# Side-chain swaps in a minibinder for a BON domain-containing protein

The starting design is a helical minibinder of 85 residues, set against a BON domain-containing protein from Comamonadaceae. Every structure here is computed rather than measured, and so is every conclusion about binding.

Target sequence: MRLKSTVFLLLLIPAANLFAQEDLLNPFGDPFVQLSSGLPGCPVPSEPVYSRAQFQSLAHERSQRGVSCWLAGRCRLPNAYLYDREIVPRVKLAINASGQFGDTSLWALGERRFVWLKGCVSSDEQARRLEQLVRGLDDVEGVYLELMTGTDGAAPYPIKR

Starting binder: GKSVEEQAEELYDDLIEDKEEIEKELGVKFSKEIEERKEVVILKFEEIVKSKSPNEKIGILAQIFPELNKEQLIKLLIKVLKKLQ

Here is the predicted structure of the unmutated complex.
Amino acid sequence: MRLKSTVFLLLLIPAANLFAQEDLLNPFGDPFVQLSSGLPGCPVPSEPVYSRAQFQSLAHERSQRGVSCWLAGRCRLPNAYLYDREIVPRVKLAINASGQFGDTSLWALGERRFVWLKGCVSSDEQARRLEQLVRGLDDVEGVYLELMTGTDGAAPYPIKR
Amino acid sequence: GKSVEEQAEELYDDLIEDKEEIEKELGVKFSKEIEERKEVVILKFEEIVKSKSPNEKIGILAQIFPELNKEQLIKLLIKVLKKLQ
Repeated sequence: MRLKSTVFLLLLIPAANLFAQEDLLNPFGDPFVQLSSGLPGCPVPSEPVYSRAQFQSLAHERSQRGVSCWLAGRCRLPNAYLYDREIVPRVKLAINASGQFGDTSLWALGERRFVWLKGCVSSDEQARRLEQLVRGLDDVEGVYLELMTGTDGAAPYPIKR
Repeated sequence: GKSVEEQAEELYDDLIEDKEEIEKELGVKFSKEIEERKEVVILKFEEIVKSKSPNEKIGILAQIFPELNKEQLIKLLIKVLKKLQ
């Protein structure tokens, strides 16, 4: 028989364990566009999300990459990430002009002359053709694929909420 | 003294207050993003305040104002350096 001394726990829940999180949506402004929409039900990728701390730790390096080359007159743009604003529209135009990807739902993210291709394709062979097309475009240094075949699997990328 | 955050907010406010005059002098229109994404832009201005050299500052300005060519960025840098004195 005893009791309950339990306690009065009018213990305060420590407010210090509930932090306000500062998440920033695509704070660097990396170009992110949809290329095609031919597979309904394809999970939509999120834009890059950074905490404020992540943004601050990366901001300096991102702003300086290419500045010396540009000041010396050897590079056309002052920042390697500024090429992405030209690359990503070029990817969209090339994909549309090819006529080969109408049965895909694709997005492109440009980051420092790399192109991240996300979404859904109809076959592995189509993914390979997509990669080859994009690798061949001006100013593209590399390509990363985050693709699934069909729309029914787990997306290989963070999904927009 | 003023914190980095306070200096960055003042720099932003000053540039927005003078926006039309600066656009006319440089012959360019700033992106609407400068005002629509004020929080992000102020964080980039904090990097300008913290950076130690004019070459570092102009690199950050080029990221904020991708429409500006080299001569326009140098003119803007001079205005920024005067405001930070």

The binder's helix 3 lies along the target's Pro27, Phe55 and Ala59, and its Glu46 forms a salt bridge with target Arg52. Just before that helix, binder Arg37 hydrogen-bonds to a stretch of target backbone. Helix 4 runs across the target's His60, Ser63, Gln64, Leu71 and Pro78, while binder Ile58, Lys70 and Leu73 gather around target Trp70.

Each round makes a swap in the reference, the best design so far, and is judged against it.

## Round 1: E5L

Q: What happens when Glu5, in the binder's helix 1, becomes leucine?

A: Predicted affinity falls. Glu5 has no steady contact with the target, yet with leucine the binder no longer finds a reliable placement. The contacts do not explain this, though removing a charge could affect the binder's own helices. The starting design remains the reference.

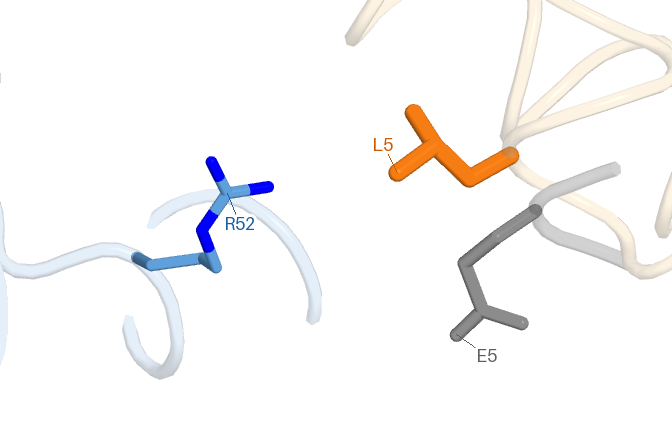
E5L near target Arg52, with the old side chain in gray, the new one in orange and the target's residues in blue. In every panel, a dashed line is a polar contact in that particular model; the discussion ignores those that don't recur across predictions.

## Round 2: A62L

Q: How does the design fare with leucine replacing Ala62 in helix 4?

A: The result is a predicted loss, and alanine stays. Ala62 rests against target Pro78. Leucine keeps that contact and reaches target Leu82, but binder Ile58 comes away from target Trp70. The extra bulk may shift the helix, trading an existing contact for a less useful one.

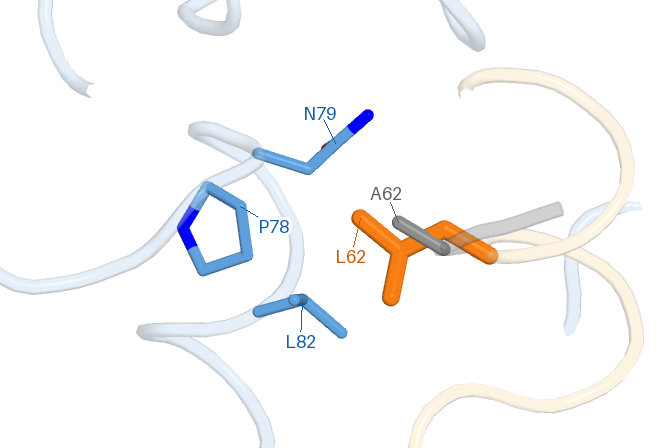
A62L with target Pro78, Asn79 and Leu82.

## Round 3: K79I

Q: What follows from changing Lys79, in helix 5, to isoleucine?

A: Predicted affinity rises, and K79I enters the reference. Neither side chain makes steady contact with the target, so the interface offers no direct explanation. Isoleucine may help the binder hold its shape, but that is only an inference.

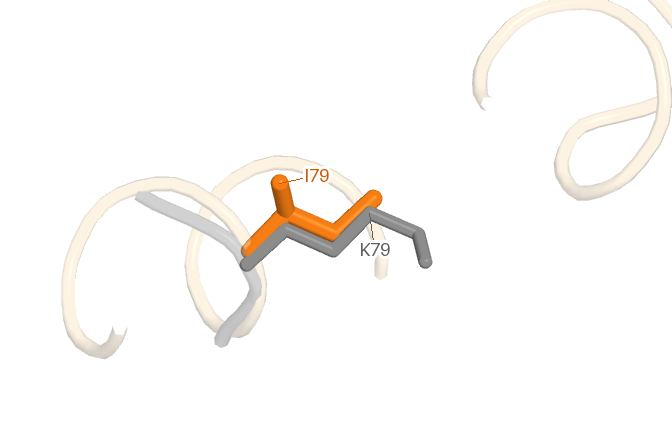
K79I, with no target residue close enough to be drawn.

## Round 4: K70V

Q: What does valine do in place of the binder's Lys70, also in helix 5?

A: It brings a large predicted loss and is dropped. In the reference, binder Lys70 lies against target Trp70 (the shared number is a coincidence) and hydrogen-bonds to its backbone. With valine, no dependable pose emerges. A short, branched hydrocarbon has neither lysine's reach nor its hydrogen-bonding tip, and both may matter here.

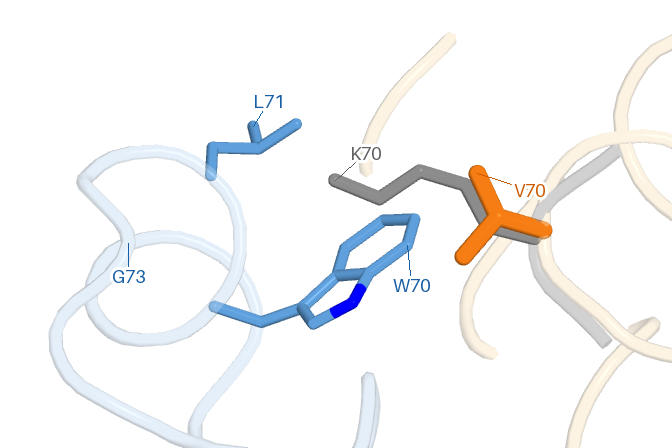
K70V with target Trp70, Leu71 and Gly73.

## Round 5: N55E

Q: Suppose Asn55, in the binder's helix 4, becomes glutamate. What changes?

A: This is a predicted gain, and N55E is carried forward. Both side chains touch target Leu71, so the new contacts lie elsewhere: binder Glu46 gains a hydrogen bond to target Gln56, and binder Glu56 gains one to target His60. Glutamate is longer than asparagine and more at home in a helix, so it may seat the binder better for those bonds.

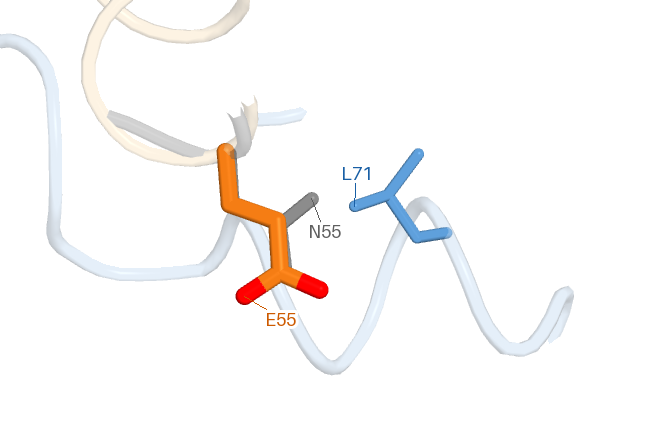
N55E beside target Leu71.

## Round 6: K70Y

Q: How does tyrosine compare with lysine at binder position 70?

A: Predicted affinity falls sharply, so Lys70 stays. Lysine's contact with target Trp70 and its backbone hydrogen bond give way to a complex that cannot be modelled with confidence. Aromatic rings often pair well with tryptophan, but a rigid ring may be unable to follow the path of a flexible lysine.

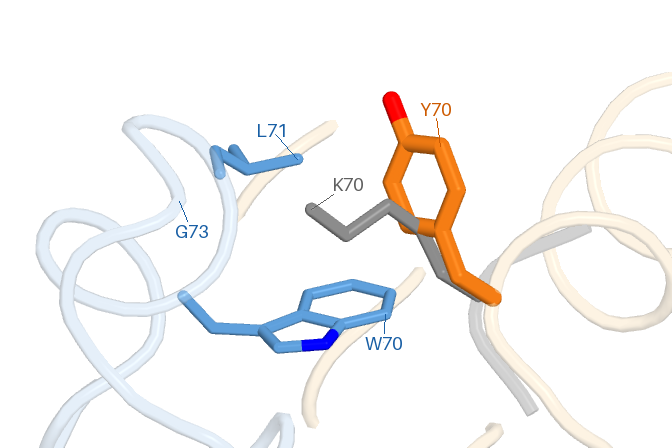
K70Y with target Trp70, Leu71 and Gly73.

## Round 7: E55G

Q: What is the effect of glycine in place of the binder's Glu55?

A: A large predicted loss follows, and the reference keeps glutamate. The contact with target Leu71 disappears, and glycine only grazes target Gln64 and Val67. The hydrogen bonds from binder Glu46 to target Gln56 and from binder Glu56 to target His60 also go. Glycine has no side chain and tends to loosen helices, which fits the idea that this position helps seat helix 4.

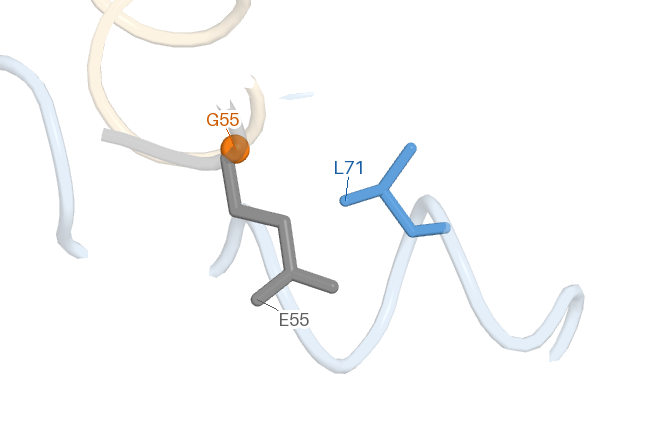
E55G beside target Leu71.

## Round 8: L43D

Q: What comes of replacing Leu43, in helix 3, with aspartate?

A: Predicted affinity drops steeply, and the swap is discarded. Leu43 nestles against target Phe55 and Arg52, whereas the aspartate version has no trustworthy pose. A nearby arginine might seem a good partner for an acid, but placing a charge against the phenylalanine ring probably costs more than any pairing returns.

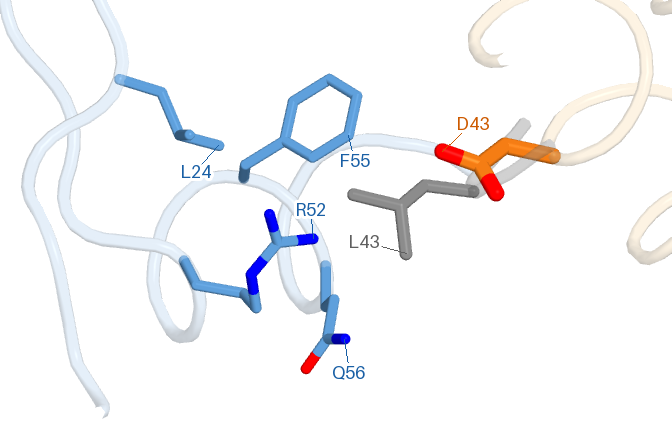
L43D with target Leu24, Arg52, Phe55 and Gln56.

## Round 9: K44Y

Q: And if the neighboring binder residue, Lys44, becomes tyrosine?

A: The swap gives a predicted gain and joins the reference. Lys44 touches target Phe55 and hydrogen-bonds to the backbone of target Pro27. Tyrosine gives up that bond but spans both Phe55 and Ala59, a nonpolar patch that plausibly suits its ring.

The surroundings adjust too. Binder Arg37 now bonds to the Pro27 backbone, binder Val40 reaches Phe55, and binder Gln63 hydrogen-bonds to target Asn79, while binder Ala62 leaves target Pro78. The benefit may come from this wider resettling.

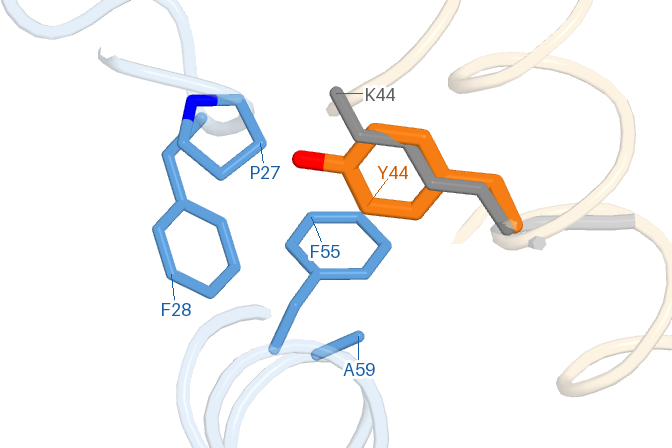
K44Y with target Pro27, Phe28, Phe55 and Ala59.

## Round 10: Y44E

Q: Where does glutamate at binder position 44 stand against tyrosine?

A: Predicted affinity is about the same, so Tyr44 remains. Glutamate still touches target Phe55, though not Ala59. Binder Ala62 returns to target Pro78, and binder Gln63 exchanges its hydrogen bond to target Asn79 for one to the Ala59 backbone.

A ring is therefore not required here. The predicted gain in round 9 may owe as much to removing lysine as to adding tyrosine.

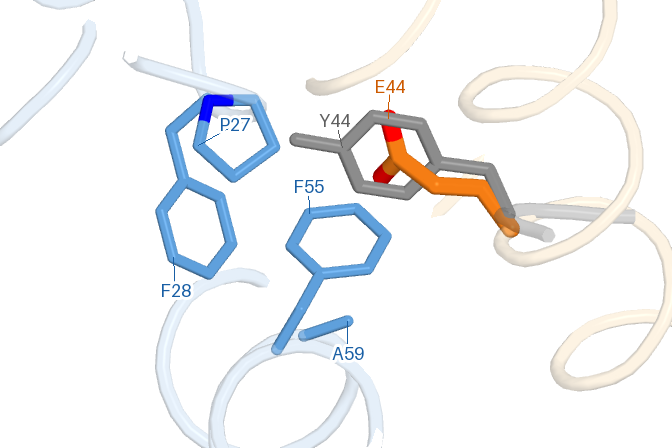
Y44E with target Pro27, Phe28, Phe55 and Ala59.

## Round 11: R37A

Q: What happens when Arg37, in the loop before the binder's helix 3, is trimmed to alanine?

A: The prediction hardly moves, and the reference is unchanged. Arg37 leans on target Pro27 and hydrogen-bonds to the backbone of Asn26 and Pro27, while alanine makes no lasting contact. Those bonds apparently add little, perhaps because water can satisfy the same backbone groups.

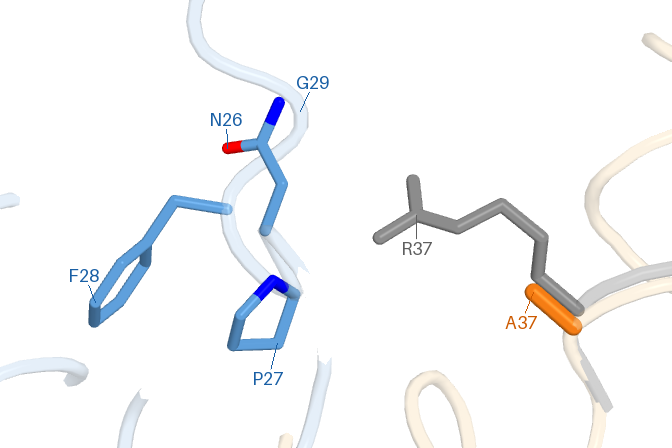
R37A with target Asn26, Pro27, Phe28 and Gly29.

## Round 12: K70N

Q: How does asparagine perform in place of binder Lys70?

A: The predicted loss is large, and lysine is retained. Asparagine still touches target Trp70 and hydrogen-bonds to it, though no longer to its backbone, and binder Ala62 regains target Pro78. The contacts look similar, so they explain the drop only in part. Lysine's length, its charge or its particular bond to the backbone may be what counts.

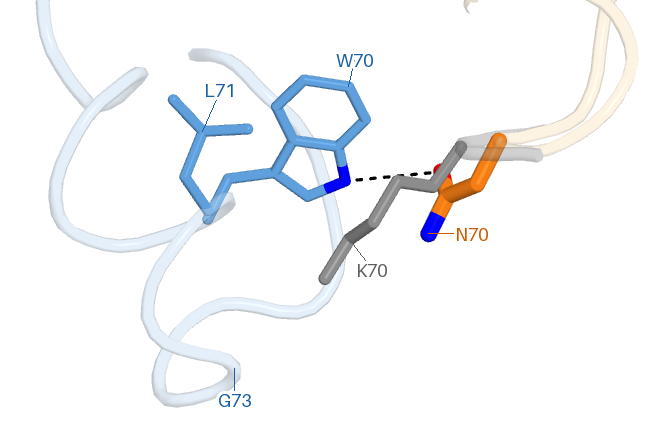
K70N with target Trp70, Leu71 and Gly73.

## Round 13: R37Q

Q: What does glutamine do at binder position 37?

A: Predicted affinity holds roughly level, and Arg37 stays. Glutamine can donate hydrogen bonds, yet it keeps none of arginine's contacts with target Asn26 and Pro27. As with alanine, their absence makes little difference, suggesting that this loop residue bears little of the load.

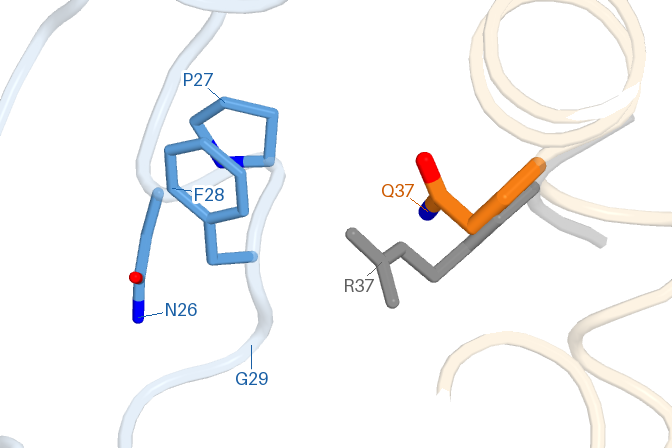
R37Q with target Asn26, Pro27, Phe28 and Gly29.

## Round 14: K70R

Q: What results when binder Lys70 becomes arginine?

A: Predicted affinity falls, and the swap is set aside. Arginine preserves the contact and backbone bond with target Trp70 and adds both kinds of interaction with target Leu71, so the contacts alone do not account for the loss. It does cost less than valine, tyrosine or asparagine. A long, positive side chain seems to suit the site, with lysine's smaller tip perhaps fitting better.

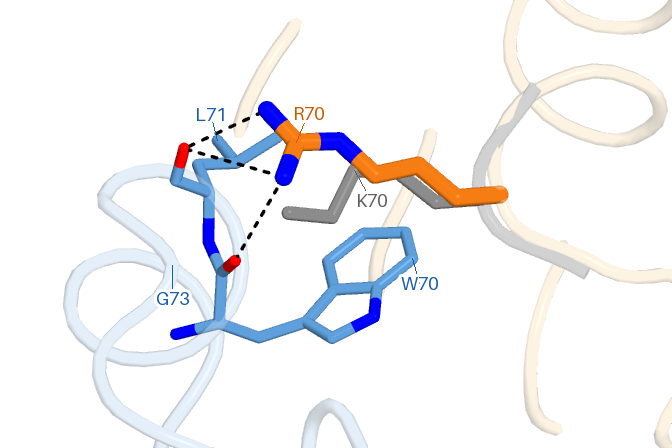
K70R with target Trp70, Leu71 and Gly73.

## Round 15: I58K

Q: What follows when Ile58, in the binder's helix 4, becomes lysine?

A: The outcome is a large predicted loss, so isoleucine stays. Both residues lie against target Trp70, and binder Ile60 picks up a contact with target Ser63. The likely difference is in the quality of the contact: isoleucine offers the ring a compact, nonpolar surface, while lysine brings flexibility and a charge that may be poorly accommodated.

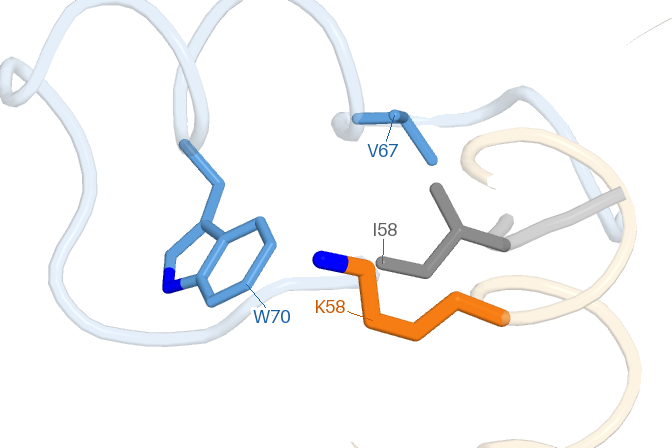
I58K with target Val67 and Trp70.

## The resulting design

The best design overall is the reference from round 9, carrying K44Y/N55E/K79I. It shows a large predicted gain over the start, and its interface is modelled with confidence.

Final binder: GKSVEEQAEELYDDLIEDKEEIEKELGVKFSKEIEERKEVVILYFEEIVKSKSPEEKIGILAQIFPELNKEQLIKLLIIVLKKLQ

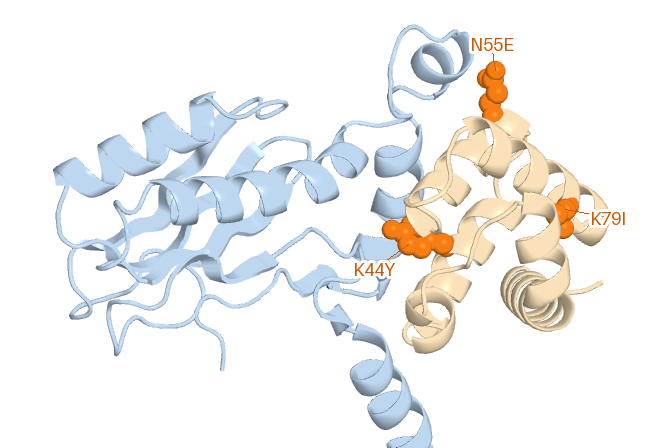
The whole final complex, with the target in pale blue, the binder in pale orange and the side chains that differ from the start as orange spheres.

## What this target wants from a binder

The predictions favor a binder that covers both Phe55 and Trp70 of the target. At Phe55, they prefer leucine at binder position 43, with Val40 alongside, and accept either tyrosine or glutamate at 44. At Trp70, they prefer nonpolar isoleucine at 58 and lysine at 70, bonded to the target backbone. Binder Leu73 also touches this tryptophan but is untested.

Glutamate is favored at binder position 55, against target Val67 and Leu71. It comes with hydrogen bonds from binder Glu46 and Glu56 to target Gln56 and His60. Position 37 tolerates alanine or glutamine. Away from steady target contact, the predictions favor isoleucine at 79 and glutamate at 5, for reasons that remain unclear.

The changes to avoid, by these predictions, are aspartate at 43, lysine at 58, glycine at 55, the bulk of leucine at 62, and any of the tested replacements for Lys70, even one that adds contacts.